# Designing a minibinder for a purine breakdown enzyme

The target is 2-oxo-4-hydroxy-4-carboxy-5-ureidoimidazoline decarboxylase from Alphaproteobacteria, and the binder is a helical protein of 64 residues. Every structure and binding outcome here is computed, not measured.

Target sequence: MIADLSRTDFVARFGGVYEHSRWVAEKCFEDGMHHTAVLPSDLAGPMSHLVEAAGPEPQMILLRAHPDLAGKLARSGTLTAESTSEQAGAGLDECTEAEFQEFTALNTAYRKKFGFPYILAVKGRHRTEILENFRKRVPNDMAAEFREALNQVHQIAKLRLTVLDG

Starting binder: GGIEDFESKEEYEAFLKRRKKVLKLLKKRAKKMSEEFAEILKENLENAQNEDDVEVIYDMIIEV

Computed backbone of the complex, before any changes:
Amino acid sequence: MIADLSRTDFVARFGGVYEHSRWVAEKCFEDGMHHTAVLPSDLAGPMSHLVEAAGPEPQMILLRAHPDLAGKLARSGTLTAESTSEQAGAGLDECTEAEFQEFTALNTAYRKKFGFPYILAVKGRHRTEILENFRKRVPNDMAAEFREALNQVHQIAKLRLTVLDG
Amino acid sequence: GGIEDFESKEEYEAFLKRRKKVLKLLKKRAKKMSEEFAEILKENLENAQNEDDVEVIYDMIIEV
Repeated sequence: MIADLSRTDFVARFGGVYEHSRWVAEKCFEDGMHHTAVLPSDLAGPMSHLVEAAGPEPQMILLRAHPDLAGKLARSGTLTAESTSEQAGAGLDECTEAEFQEFTALNTAYRKKFGFPYILAVKGRHRTEILENFRKRVPNDMAAEFREALNQVHQIAKLRLTVLDG
Repeated sequence: GGIEDFESKEEYEAFLKRRKKVLKLLKKRAKKMSEEFAEILKENLENAQNEDDVEVIYDMIIEV
């Protein structure tokens, strides 16, 4: 039962739902928002609410904590287990050299323009579809892209919680 | 990023003036935010390509 978890066990189980942002799970527990959760996916609403209410500083730090898709960190083995599994599911570990170079160029341009990495919930998408989306998002204005990036973080968190449902 | 990326000299000068003002505001408000966030905003401001970018950063500063 989620309601019966200790703080330590709750944070150990759910602290990876938001990338490198254990504070979301910590605050969810501290505020008692987990008491009515039957399944992990029931935490998606409470957790997204906490992120939305936190304001731009925690939100920007959360965005910048995400890895590049098909980036150098993936090749060095420094991604979290969740991120590794998500990228492998989209075929991002199997990029051709041309694809890898395009991802590298897009990641560089995107970070320079927006100040955070390109973020997309990749489940059910192939790397060619991801590239198409990436190209479409680079021309977005910064305010629109900040909102889109947060929406994608929430979608990633929801998918991670659904995996934990079992 | 220089004057050639703008439609007019006036637009470029307004961008430079606004960016300088927002940088000064960031320095004044840095104690209200983490060192990490202040450095992120400084980096984004340095890389801003137009006045709209600067205004997004300004909005984040005043939210703290």

The target's site is mostly helical, spanning P56, E57, M60, I61 and R64, then K112 to G115, and finally D141, M142, A143 and F146. Below, target residues are marked as such, and all others belong to the binder. Each trial makes its swaps on the incumbent, the best design so far.

## Trial 1: D53R

D53, on the binder's third helix, rests against target M142. Would we regret ordering D53R? Probably, since predicted binding gets worse. The variant has no reliable placement, so we cannot tell whether arginine's length or its reversed charge is responsible.

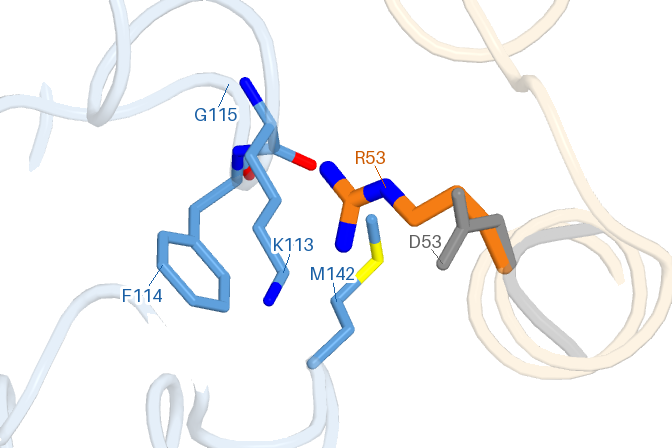
D53R is laid onto the earlier pose near target K113, F114 and M142, with the old side chain gray, the new one orange and target residues blue. Dashes in these pictures mark polar contacts in a single prediction; the discussion ignores those that don't recur across predictions.

## Trial 2: S34Y+F37K

S34, in a loop, hydrogen-bonds to target E57, while F37 on the second helix covers target P56, E57 and M60. What is the predicted effect of S34Y+F37K? Negative. No convincing complex emerges. Tyrosine may be too large for serine's role, and lysine brings charge to a largely nonpolar patch.

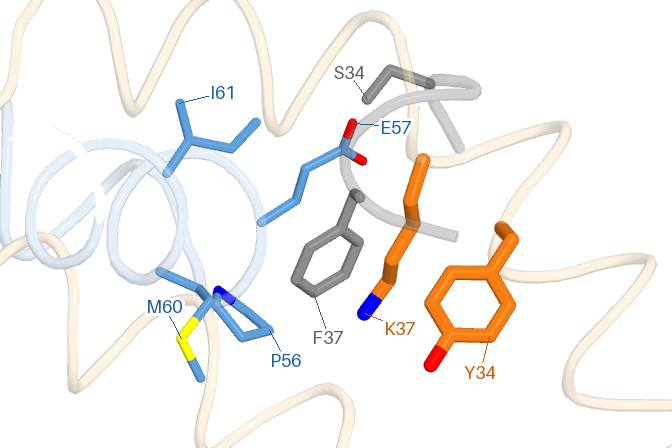
S34Y+F37K is overlaid on the earlier pose beside target P56, E57, M60 and I61.

## Trial 3: M33E+E36Q

Loop residue M33 grazes target E57, and E36 on the second helix leans on target I61. Is M33E+E36Q expected to bind less well than the incumbent? Yes, weaker binding is predicted. The docking becomes uncertain. Repulsion between E33 and target E57 is conceivable, but either swap could be responsible.

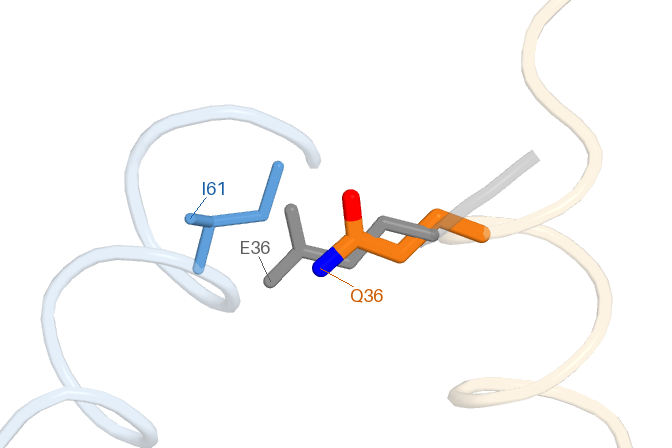
E36Q is shown beside target I61.

## Trial 4: M60L

The binder's M60, on the third helix, meets target P56, M60 and F146. Is M60L expected to gain or lose affinity? It is predicted to lose, and its position on the target becomes unclear. Leucine is also hydrophobic, but its shorter, branched side chain may not reach across this patch.

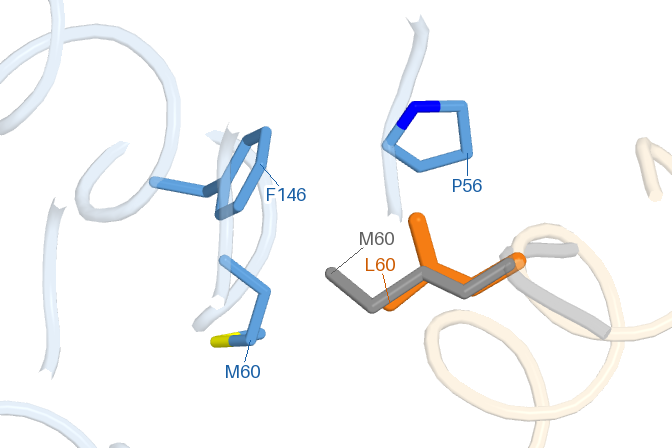
M60L appears with target P56, M60 and F146.

## Trial 5: M33R+E36V

We return to M33, at the fringe of target E57, and E36, against target I61. Would M33R+E36V compromise the binder's predicted hold? Yes, the modelled hold weakens, with no dependable arrangement. Arginine near glutamate and valine near isoleucine both sound reasonable, so simple chemical matching does not explain this result.

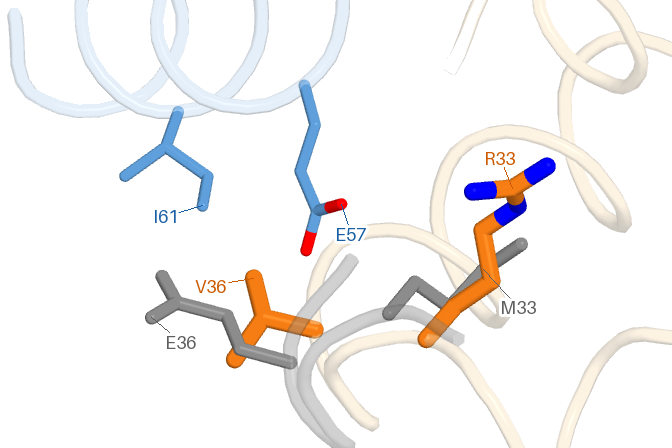
M33R+E36V is shown near target E57 and I61.

## Trial 6: M33A+E63I

M33 only brushes target E57, while E63, late in the third helix, touches target P56. With M33A+E63I, would modelled binding suffer? Yes, it is predicted to, and the complex is left unresolved. Every replacement of M33 so far has had a partner swap, so its own importance stays uncertain.

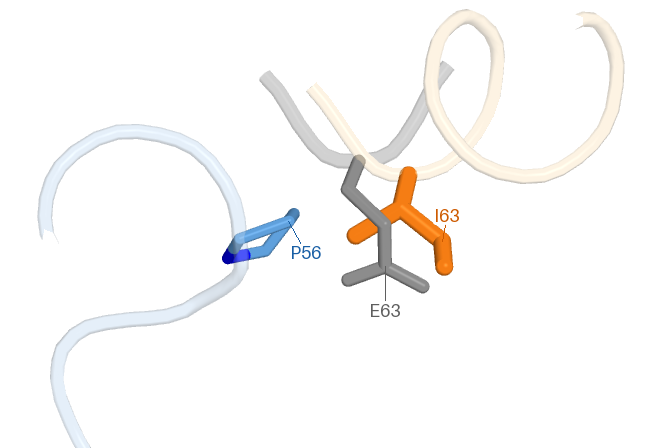
E63I is drawn next to target P56.

## Trial 7: S34L

S34 holds target E57 through both side-chain and backbone hydrogen bonding. Is S34L an order we would regret? Probably, as computed binding declines. No trustworthy geometry remains. This lone swap suggests that serine's hydroxyl, its small size, or both matter here.

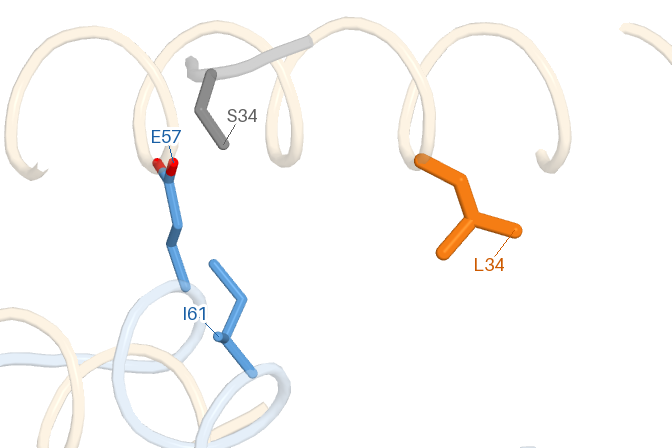
S34L is superimposed on the earlier pose by target E57 and I61.

## Trial 8: S34A+D53N

S34 bonds to target E57, and D53 lies against target M142. What does S34A+D53N do to predicted binding? The effect is negative, with no settled placement. These swaps roughly preserve size while removing a hydroxyl and a charge, so polar chemistry may matter at either position.

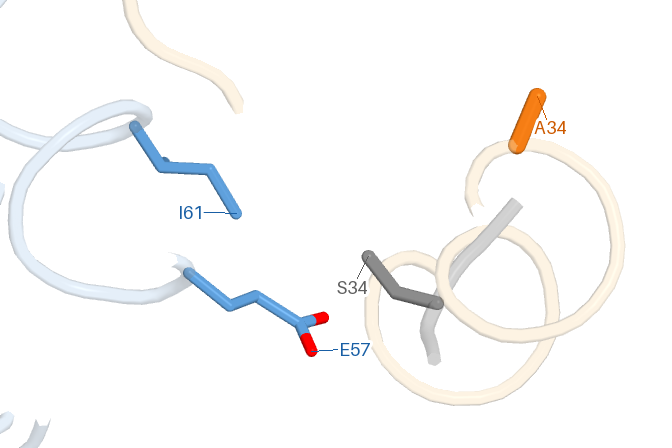
S34A is set on the earlier pose alongside target E57 and I61.

## Trial 9: D52E+M60W

D52, on the third helix, makes no lasting contact, whereas M60 meets target P56, M60 and F146. Is D52E+M60W expected to bind less well than the incumbent? No, better binding is predicted, and this becomes the incumbent.

W60 keeps methionine's partners and adds target M142. I57 also reaches that residue, and N47 hydrogen-bonds to the backbone of target K112. The broad indole ring plausibly fills space that methionine and leucine cannot. E52 stays out of contact, though its contribution is not tested separately.

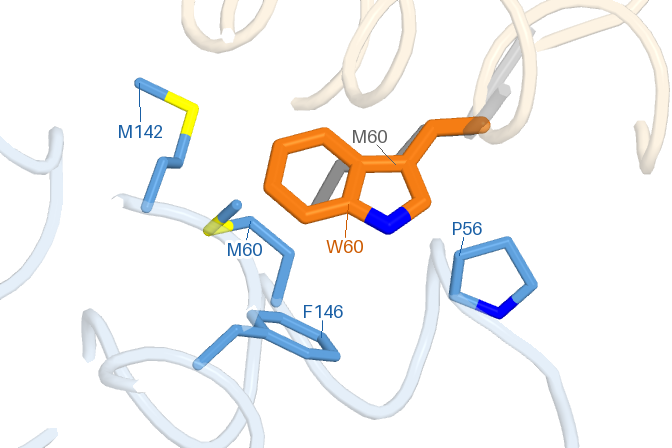
M60W is shown among target P56, M60, M142 and F146.

## Trial 10: V56A

V56, on the third helix, touches target M142 and A143. Does V56A stand to gain or lose computed affinity? It is predicted to gain, and it takes over as incumbent.

A56 touches only target A143. D53 now hydrogen-bonds to the backbone of target M142, although it also comes near the like-charged target D141, and E43 loses its salt bridge to target R64. The smaller side chain may let the helix settle more favorably.

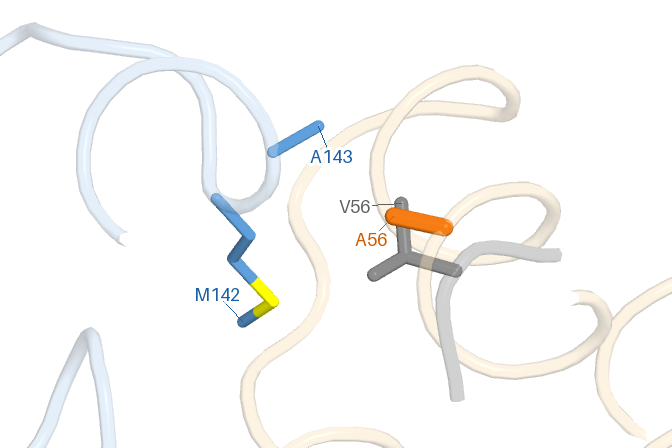
V56A is drawn against target M142 and A143.

## Trial 11: N44L+E46K

On the second helix, N44 touches target M142, while E46 has no regular partner. Would N44L+E46K loosen the modelled hold? Unlikely; the predicted hold tightens, and both swaps are carried forward.

L44 contacts target F114 as well as M142, while N47 loses its hydrogen bond to target K112. Leucine probably suits these nonpolar neighbors better than an amide does. K46 makes no persistent contact, but the pairing leaves its share unknown.

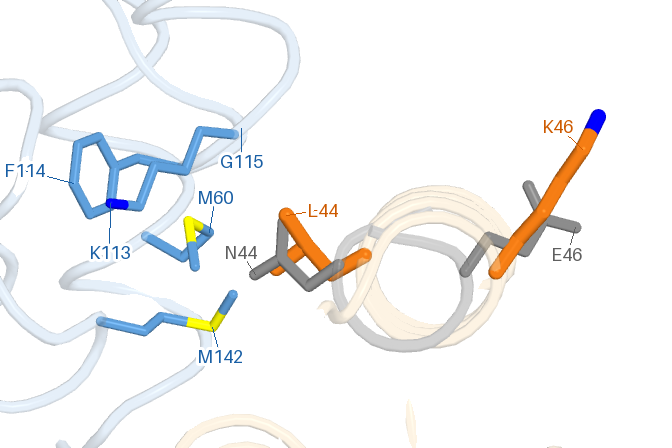
N44L+E46K appears with target M60, K113, F114 and M142.

## Trial 12: I3E+E51L

Neither I3, in the opening loop, nor E51, on the third helix, engages the target. Would predicted binding suffer with I3E+E51L? No, it is expected to hold about steady, and the incumbent stays. The new residues also remain off the interface, which probably explains the indifference.

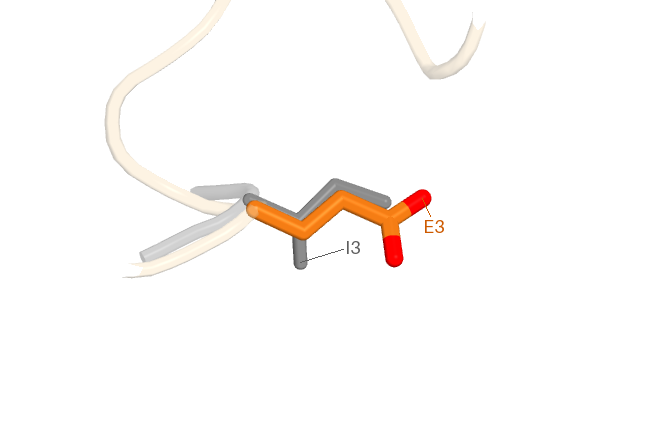
I3E is shown with no target residue close enough to draw.

## Trial 13: F37I+I40K

F37 covers target P56, E57 and M60, and I40, a helical turn along, contacts target M60 and R64. Would we regret F37I+I40K? Very probably, because predicted binding is far worse. No credible docking survives. Isoleucine lacks the ring's broad face, and lysine would put positive charge beside target R64; either could be costly.

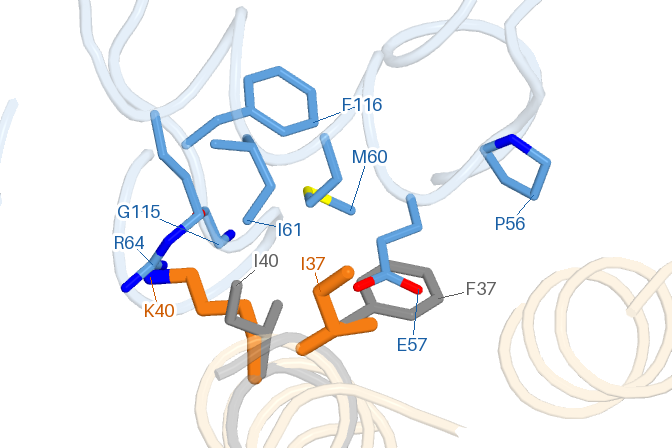
F37I+I40K is laid over the earlier pose near target P56, E57, M60 and R64.

## Trial 14: Q49E+E51L

Q49, in a loop, and nearby E51 both lack stable contact with the target. What is the computed effect of Q49E+E51L? Neutral, so the incumbent remains. Neither replacement finds a partner, suggesting some tolerance in this corner of the binder.

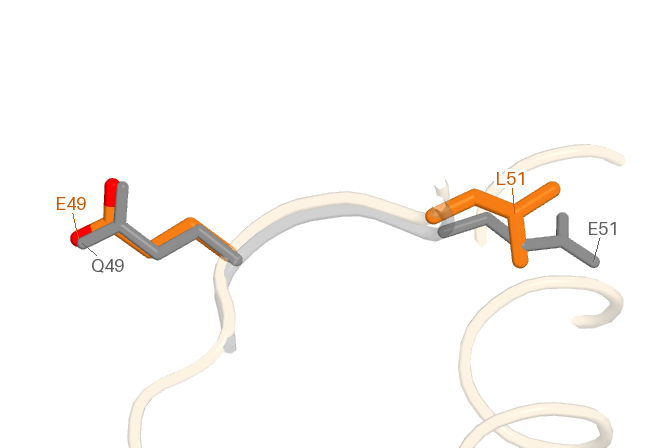
Q49E+E51L is shown without target residues, as none is near enough.

## Trial 15: L44R

L44 nestles against target F114 and M142. Is L44R expected to bind less well than the incumbent? Yes, much weaker binding is predicted, and the placement is no longer reliable. Burying a large charged group between these hydrophobic residues is probably expensive, consistent with the gain in the trial that introduced leucine.

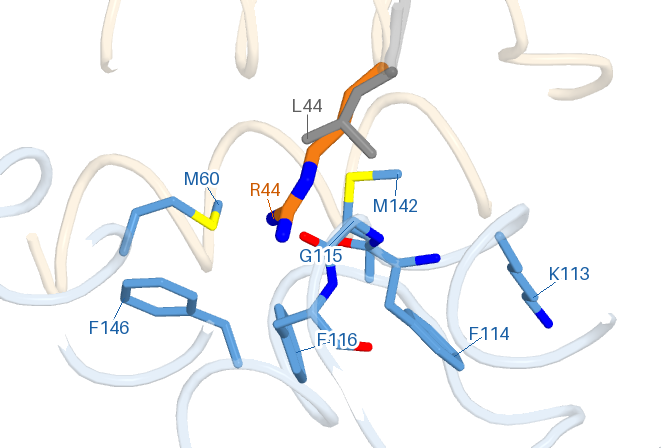
L44R is placed on the earlier pose among target M60, F114, M142 and F146.

## Trial 16: I3E

I3, near the binder's amino terminus, has no lasting target contact. Is I3E alone expected to gain or lose affinity? Likely neither; predicted affinity holds and the incumbent is retained. Glutamate is also out of reach, so the added charge apparently matters little.

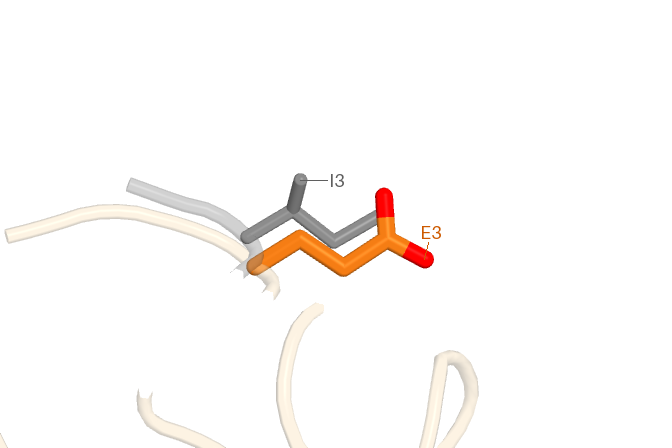
I3E appears alone, too far from the target for any of its residues to be drawn.

## Trial 17: F37R+D53N

F37 lies over target P56, E57 and M60, while D53 bonds to the backbone of target M142, close to target D141. Would F37R+D53N compromise the modelled hold? Yes, severely, by prediction, leaving no well-defined complex. Any relief of repulsion from target D141 is not enough. Losing the aromatic ring is a plausible cause, although neither swap is isolated.

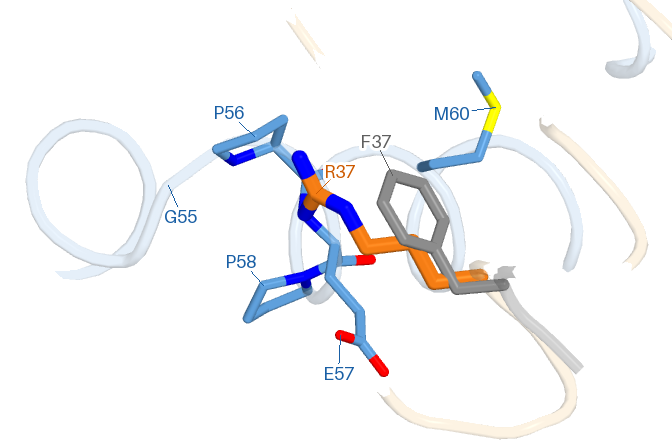
F37R is overlaid on the earlier pose beside target P56, E57 and M60.

## Trial 18: S34K+I40M

S34 hydrogen-bonds to target E57, and I40 sits against target M60 and R64. Would computed binding suffer under S34K+I40M? Yes, the predicted loss is large.

K34 keeps the backbone bond and touches target E57 and I61, but serine's side-chain bond is gone. M40 keeps isoleucine's partners, and E36 gains a salt bridge to target R64. D53 loses both its bond to target M142 and its closeness to target D141. The lost hydrogen bonds may outweigh the gains.

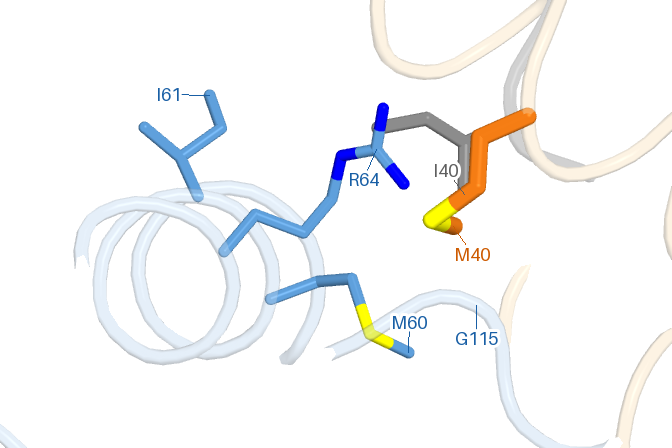
I40M is shown with target M60, I61 and R64.

## What this target wants

The best design comes from trial 11 and carries N44L+E46K+D52E+V56A+M60W. Its interface is modelled with confidence, and its predicted binding is far better than the starting design's.

Final binder: GGIEDFESKEEYEAFLKRRKKVLKLLKKRAKKMSEEFAEILKELLKNAQNEEDVEAIYDWIIEV

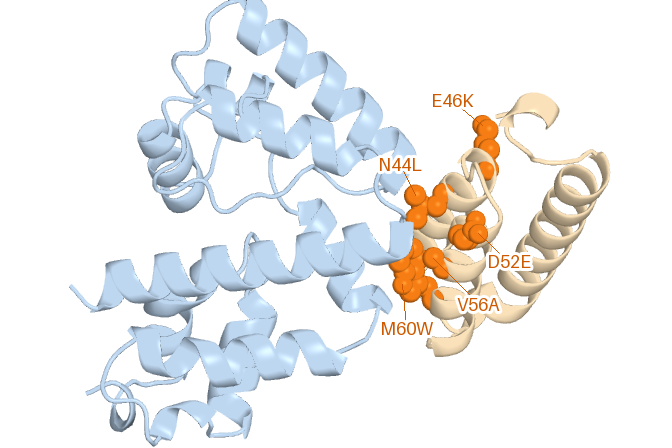
The whole final complex shows the target in pale blue, the binder in pale orange, and side chains changed from the start as orange spheres.

The predictions favor a hydrophobic center: tryptophan at 60 spanning target P56, M60, M142 and F146, leucine at 44 against target F114 and M142, and the original F37 and I40 around target M60. Beside target A143, they prefer a small alanine to valine at 56.

At the edges, they favor keeping S34 for hydrogen bonding to target E57 and D53 beside target M142. E36, N47, I57 and E63 supply further contacts whose individual value is untested, while positions 3, 49 and 51 tolerate the swaps tried.

The predictions discourage leucine at 60, arginine at 44 or 53, and replacing S34. They also argue against positive charge at 37 or 40, though that evidence comes only from paired swaps.